# Mutating a nanobody against a macrolide ABC transporter ATP-binding protein

Target, macrolide ABC transporter ATP-binding protein: MIELKGVKKIYQMDHVKVAALRGIDLKIEEGEYVAIMGPSGSGKSTLMHIIGCLDRPTEGLYIFRNTPVHELTEEKLAEIRRDRVGFVFQNFNLLPRITARENVELPMIYKGIKAKERHQRAVELLRKVGLGARVNHKPTELSGGERQRVAIARALANEPDIILADEPTGNLDTKTEEEILKIFDQLWDEGKTIIVVTHDPEVAAHAKRIIHIRDGKIVD

Starting binder: ELQLVESGGGLVQAGGSLTVSCAASGRISDYDDVGWSRQAPGKERELVAGILINGILFYADSVKGRFTISRDNAKNTLYLQMNSLKPEDTAMYYCAAAFGGLGYALFGGIGAYWGQGTQVTVSG

Structure prediction before any mutation:
Amino acid sequence: MIELKGVKKIYQMDHVKVAALRGIDLKIEEGEYVAIMGPSGSGKSTLMHIIGCLDRPTEGLYIFRNTPVHELTEEKLAEIRRDRVGFVFQNFNLLPRITARENVELPMIYKGIKAKERHQRAVELLRKVGLGARVNHKPTELSGGERQRVAIARALANEPDIILADEPTGNLDTKTEEEILKIFDQLWDEGKTIIVVTHDPEVAAHAKRIIHIRDGKIVD
Amino acid sequence: ELQLVESGGGLVQAGGSLTVSCAASGRISDYDDVGWSRQAPGKERELVAGILINGILFYADSVKGRFTISRDNAKNTLYLQMNSLKPEDTAMYYCAAAFGGLGYALFGGIGAYWGQGTQVTVSG
Repeated sequence: MIELKGVKKIYQMDHVKVAALRGIDLKIEEGEYVAIMGPSGSGKSTLMHIIGCLDRPTEGLYIFRNTPVHELTEEKLAEIRRDRVGFVFQNFNLLPRITARENVELPMIYKGIKAKERHQRAVELLRKVGLGARVNHKPTELSGGERQRVAIARALANEPDIILADEPTGNLDTKTEEEILKIFDQLWDEGKTIIVVTHDPEVAAHAKRIIHIRDGKIVD
Repeated sequence: ELQLVESGGGLVQAGGSLTVSCAASGRISDYDDVGWSRQAPGKERELVAGILINGILFYADSVKGRFTISRDNAKNTLYLQMNSLKPEDTAMYYCAAAFGGLGYALFGGIGAYWGQGTQVTVSG
């Protein structure tokens, strides 16, 4: 599903180059549950952004399902993000002035799904994550755990090929963390491909494969 | 390739008002989202205001109630009206246009076209 060969990411900041990734070789197959672990500054977030098509490699090859992502225009890269990647962020990244249902609909609006269909699917997804009674609530009216459930429902909206989660429980207490990780376990049981970026070994332990990254490289 | 050119920046006293404009080389209506970001010295770029798909509006909490984003599709121009300016609003202001939605953590400008910026300085 995902293949990275020699992927580097180099940021130019005035007079200094920063090598965030120094040559990543990585293969992830459909249906895997993978954790990418590393300390702060390891490049794990940079790797997540490249995999999620939020950024592109400076050098190397990135093949997603047979598409050479490293060669795409910004418009085509955005189409891959829209259609094939579902994101779950530590900070939720929900729009605070619209409802939970409207947040879940947002990816479907970008995809051109008609209002009746996207409304029905958003309600269905919110029920799936246990928020059937909260569909008309705004994020400011929801707990952190409830906001992350909305974010997971939003991630599922366009039936993506991968679910990509960046520290998905980092702002949650232990009990709420367990509830969120159980949702990821259930999604994996349904055949979803899940990639979690984390520094927390307990979060990583839910994955079936753990990849360690340090100083811009994969380590054993 | 879309080119964006900001104008209208300058020096303004605290409490004053300023409008910045962004002229686009192509049809700004072809893009899913348009907006304004700013970067103060020594700080990361932040999304200030946006017009998202279907007319959904975004404003950062720090500017809510003081700033108004608008666009004129016939002129391919995006505007930011800034009222009740504070010294904290001092920054380089960048116009942005994007495919695929600002809601996918585009708050750092990833996956967007950006202009060169126009400086807004608020004194007092």

No experiment stands behind these structures or binding outcomes; all are computed predictions.

## D33I

In this model, D33I appears to leave the binder far worse at binding than the starting design, which remains the reference. In CDR1, D33 rests against target Y110 and hydrogen-bonds to it. Isoleucine's side chain cannot make that bond, which may be why the variant has no reliable placement on the target.

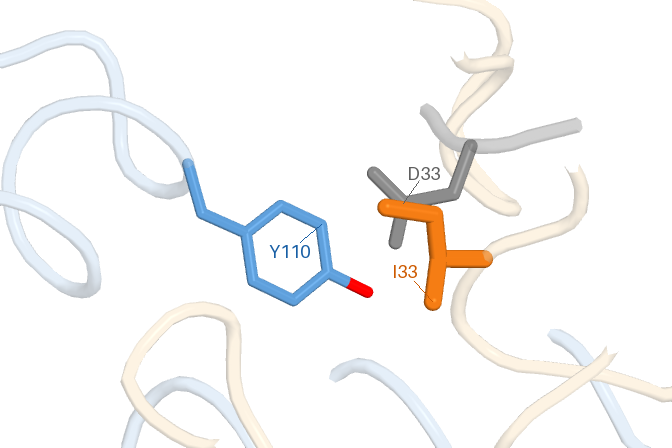
D33I beside target Y110, with the old side chain gray, the new one orange and the target's residues blue. In every panel, a dashed line is a polar contact in that particular model; the discussion ignores those that don't recur across predictions.

## G108E

Owing to G108E, the modelled complex strengthens, and this variant becomes the reference. G108 in CDR3 has no consistent partner, whereas glutamate reaches target F89 and hydrogen-bonds to target N93. Its methylene groups plausibly suit the ring, and its carboxylate the amide. Binder F107 also gains contact with target L95.

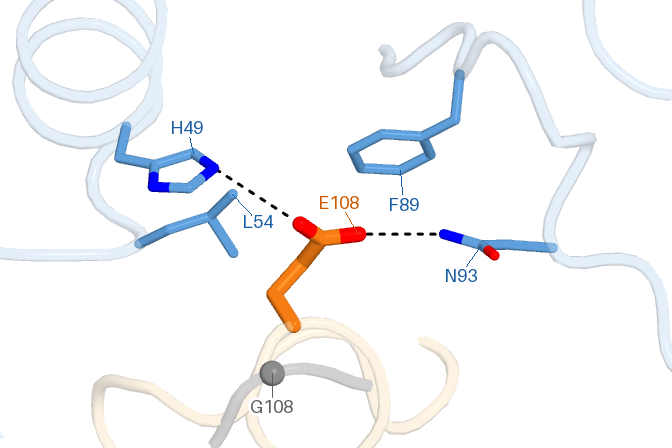
G108E among target H49, L54, F89 and N93, with the old binder overlaid on the new pose.

## N54G

Given N54G, the model expects diminished binding, so N54 stays. This CDR2 residue only grazes target I109; glycine gives that up, while binder F107 gains contact with target N93. These small shifts do not explain the result, though glycine may loosen the loop.

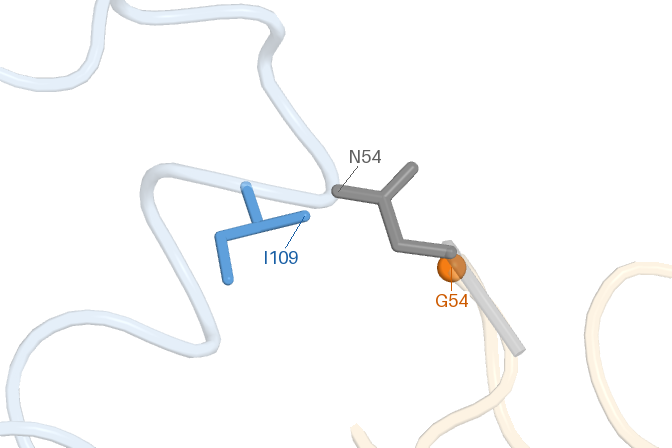
N54G beside target I109.

## F99P and L102Q

In this model, F99P with L102Q appears to make binding worse, and neither is kept. Within CDR3, residue 99 moves from target E74 and E75 to L54 and R81, while residue 102 leaves target L106, P107 and Y110 for F87. Binder D32 and D33 lose their packing against target Y110, as does binder E108 against target F89, suggesting a broad rearrangement.

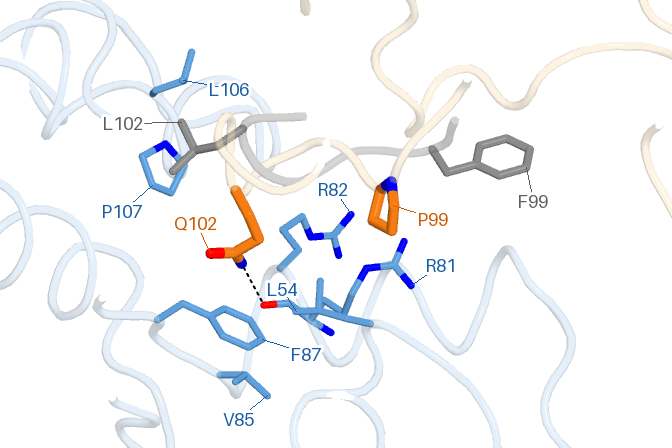
F99P and L102Q with target L54, R81, F87, L106 and P107.

## F99P

Owing to F99P alone, the predicted complex weakens greatly, and the reference stands. F99 lies against target E74 and E75; with proline, the model cannot settle on a bound arrangement. Losing the aromatic ring and constraining the backbone could both matter. The milder loss in the preceding variant suggests that L102Q partly cushions the damage.

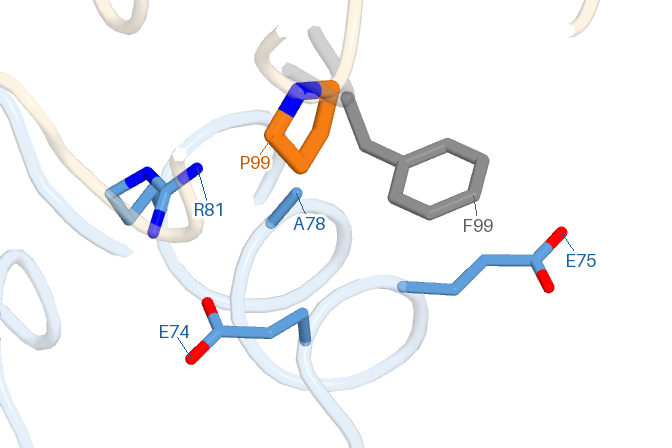
F99P overlaid on the reference pose, near target E74, E75, A78 and R81.

## L52I

Given L52I, expected binding is essentially unaltered, and the reference keeps leucine. Either isomer at this CDR2 position meets target L95. Binder D61 loses a salt bridge to target R97, and binder K64 stops leaning on that arginine, at little apparent cost.

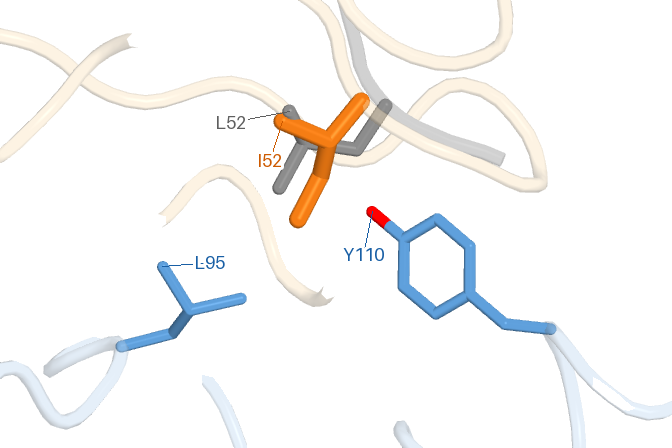
L52I near target L95 and Y110.

## I53L

In this model, I53L appears to leave the binder worse at binding, so it is dropped. Both side chains reach from CDR2 to target I109 and Y110. The contacts therefore offer no explanation, although isoleucine's branching near the backbone may fit this surface better.

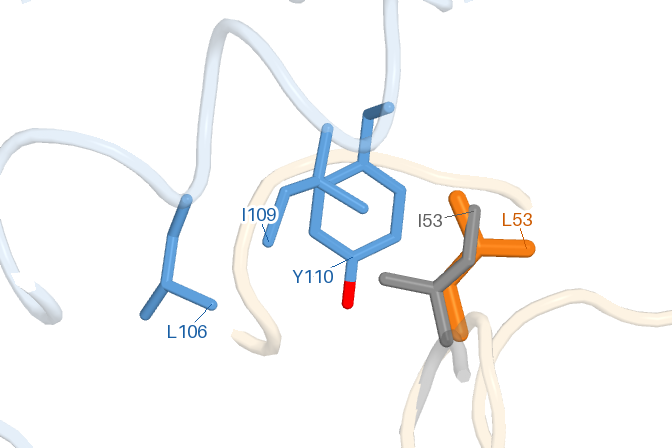
I53L near target L106, I109 and Y110.

## F58R

Owing to F58R, the computed complex weakens sharply, and F58 is retained. Its ring in CDR2 covers target L95 and P96, whereas the arginine variant cannot be positioned with confidence. A charged group is probably a poor match for this nonpolar patch.

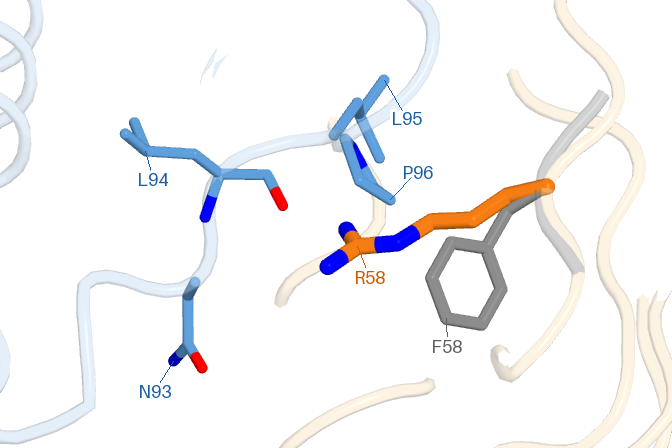
F58R overlaid on the reference pose, beside target N93, L94, L95 and P96.

## L52P and G111Y

Given L52P and G111Y, the model expects greatly diminished binding, and both are discarded. In the reference, L52 meets target L95, and G111 in CDR3 brushes target L54 and E74. The variant has no dependable bound structure. Proline may distort CDR2 or tyrosine may crowd the interface, but their effects cannot be separated.

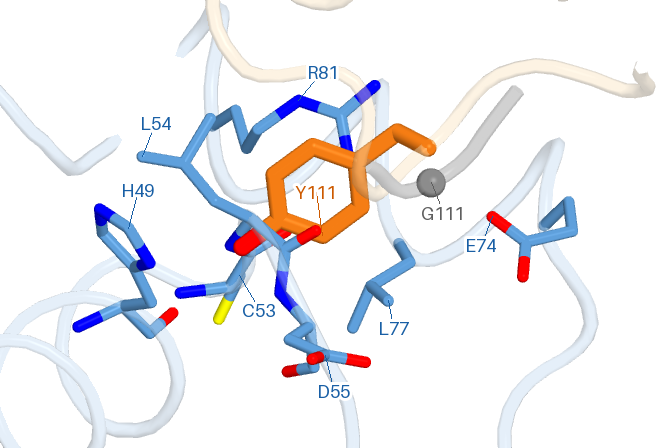
G111Y overlaid on the reference pose, near target H49, L54, D55 and E74.

## L102W and E108M

In this model, L102W with E108M appears to leave binding no better or worse, so the reference holds. Tryptophan keeps leucine's contacts with target L106, P107 and Y110. Methionine still meets target F89 but lacks glutamate's hydrogen bond to target N93. The mutations could each be neutral or could offset one another.

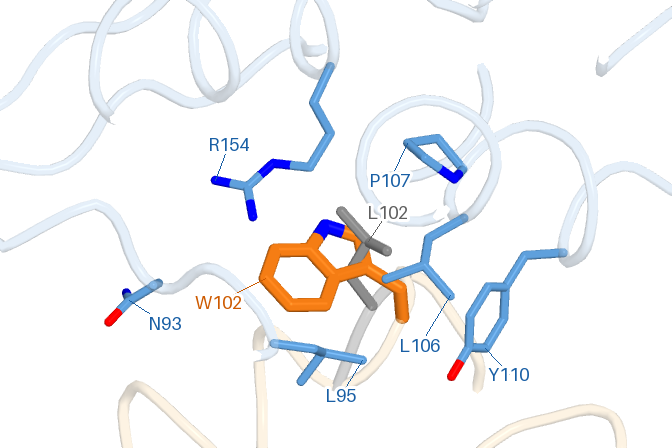
L102W among target L106, P107, Y110 and R154.

## Y59E and L102G

Owing to Y59E and L102G together, the predicted complex strengthens greatly, making this the reference. Y59 in CDR2 has no stable partner, but glutamate forms a salt bridge with target R97. Glycine trades leucine's packing against target L106, P107 and Y110 for glancing contact with target R82, L106 and Y110.

Elsewhere, binder F107 meets target N93, binder E108 meets target L54, and binder G111 forms a backbone-to-backbone hydrogen bond with that same leucine. Charge pairing and a resettled CDR3 may both help; neither mutation can be credited alone.

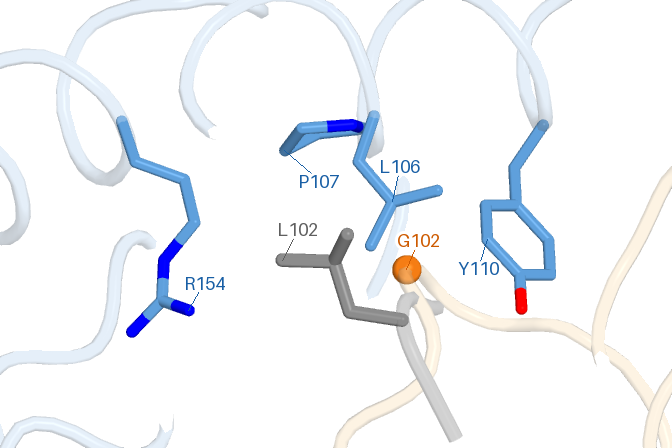
L102G near target L106, P107, Y110 and R154.

## L52F

Given L52F, the model expects improved binding, and the mutation joins the reference. Phenylalanine keeps leucine's contact with target L95, while binder I56 now meets target L95 and I98, suggesting fuller coverage of this hydrophobic patch. Binder K64 parts from target R97, possibly easing repulsion, although binder E108 now sits near the similarly charged target D166.

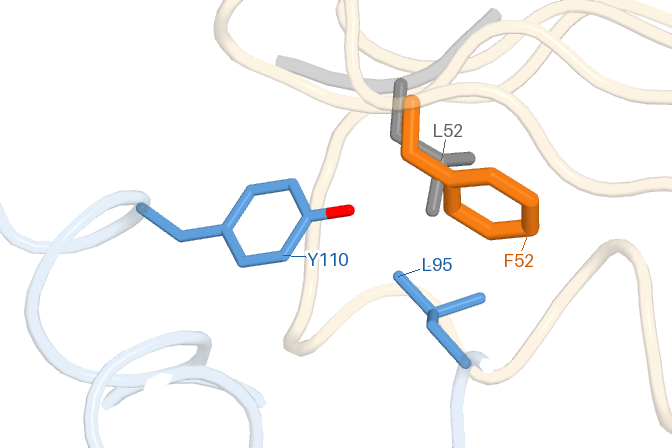
L52F near target L95 and Y110.

## N54F and G100F

In this model, N54F with G100F appears to make binding far worse, and neither is adopted. Light touches become fuller contacts: F54 with target I109, and F100 in CDR3 with target A78 and R82. However, binder I56 loses target L95, and binder E108 loses both target L54 and a hydrogen bond to target H49. The added bulk may displace the loops.

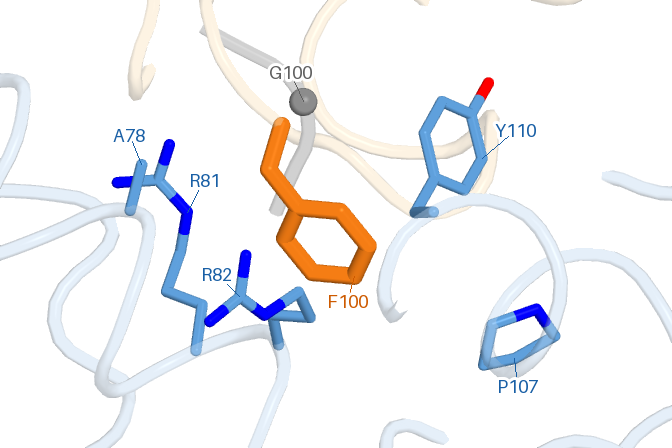
G100F among target A78, R81, R82 and Y110.

## G101S and Y113M

Owing to G101S and Y113M in CDR3, the modelled complex weakens, leaving the reference unchanged. Where glycine skims target A78, R81 and R82, serine presses against both arginines and hydrogen-bonds to R81. Methionine loses tyrosine's contact with target E74. Binder I56 and E108 suffer the same losses as in the preceding variant, so the new bond apparently fails to compensate.

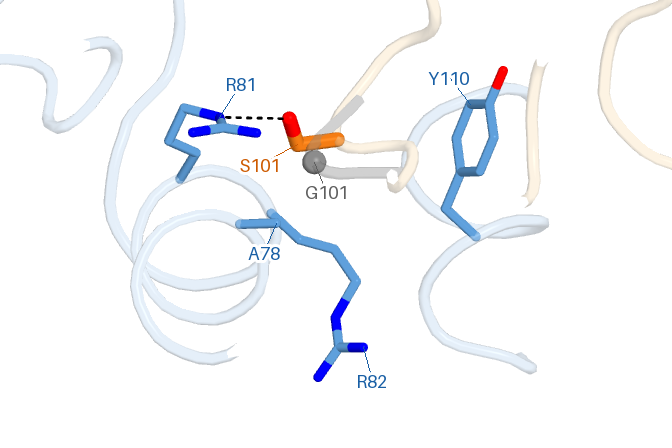
G101S among target A78, R81, R82 and Y110.

## I53Y and F58Y

Given I53Y and F58Y, predicted binding is greatly diminished, and the pair is set aside. Binder residue 53 still meets target I109 and Y110, and residue 58 still meets target L95 and P96. These unchanged partners do not account for the loss.

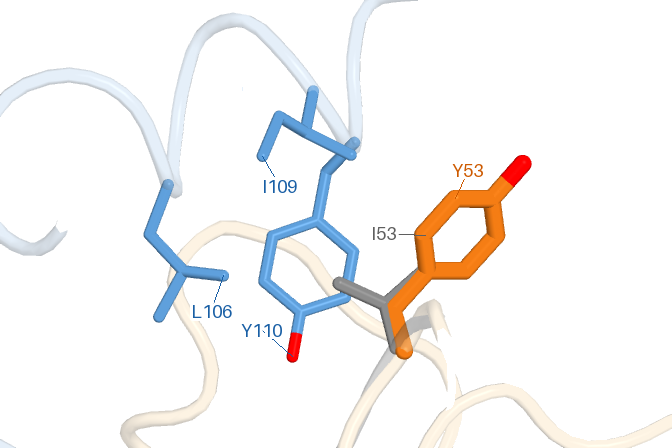
I53Y near target L106, I109 and Y110.

## F58Y

In this model, F58Y alone appears to leave binding about the same, so F58 stays. Either ring covers target L95 and P96, and the added hydroxyl seems tolerated. This points to I53Y as the likely source of the preceding loss, although the two mutations could interact.

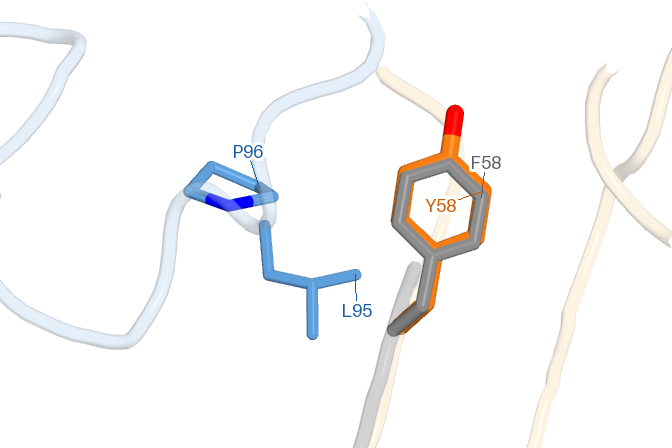
F58Y beside target L95 and P96.

## The highest-ranked design

The best variant carries L52F, Y59E, L102G and G108E. Its interface is modelled confidently, and it is predicted to bind far better than the start.

Final binder: ELQLVESGGGLVQAGGSLTVSCAASGRISDYDDVGWSRQAPGKERELVAGIFINGILFEADSVKGRFTISRDNAKNTLYLQMNSLKPEDTAMYYCAAAFGGGGYALFEGIGAYWGQGTQVTVSG

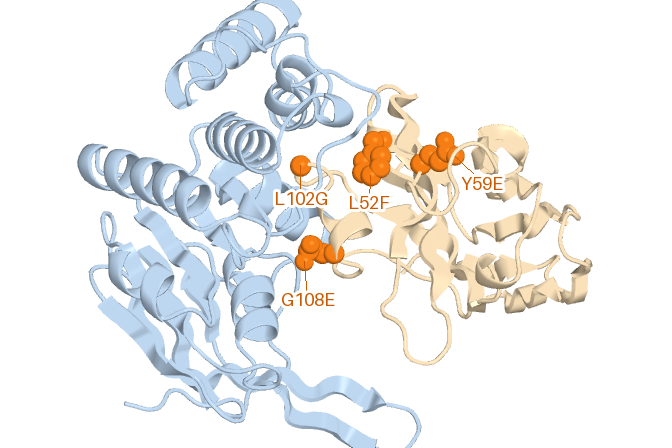
The final complex, with the target pale blue, the binder pale orange and side chains that differ from the start as orange spheres.

## What this target wants from a binder

Around target L95, P96 and I98, the predictions favor hydrophobic CDR2 side chains: F52, I56 and an aromatic ring at 58, where arginine fares badly. Binder E59 complements target R97, with a benefit seen alongside G102. At target I109 and Y110, shape seems to matter as much as hydrophobicity: binder I53 is preferred to leucine and probably tyrosine, while binder D33 supplies a hydrogen bond.

In CDR3, the predictions favor F99 against target E74 and E75, and glutamate over glycine at 108, where it lies against target F89 and hydrogen-bonds to target H49 and N93. Binder Y104, F107 and Y113 add aromatic contacts, and the backbone of binder G111 pairs with target L54.

The predictions argue against proline at binder position 99 and glycine at 54. Less certainly, because these mutations come in pairs, they discourage proline at 52 and large rings at 54, 100 and 111. They favor new contacts that leave the main interactions of both loops in place.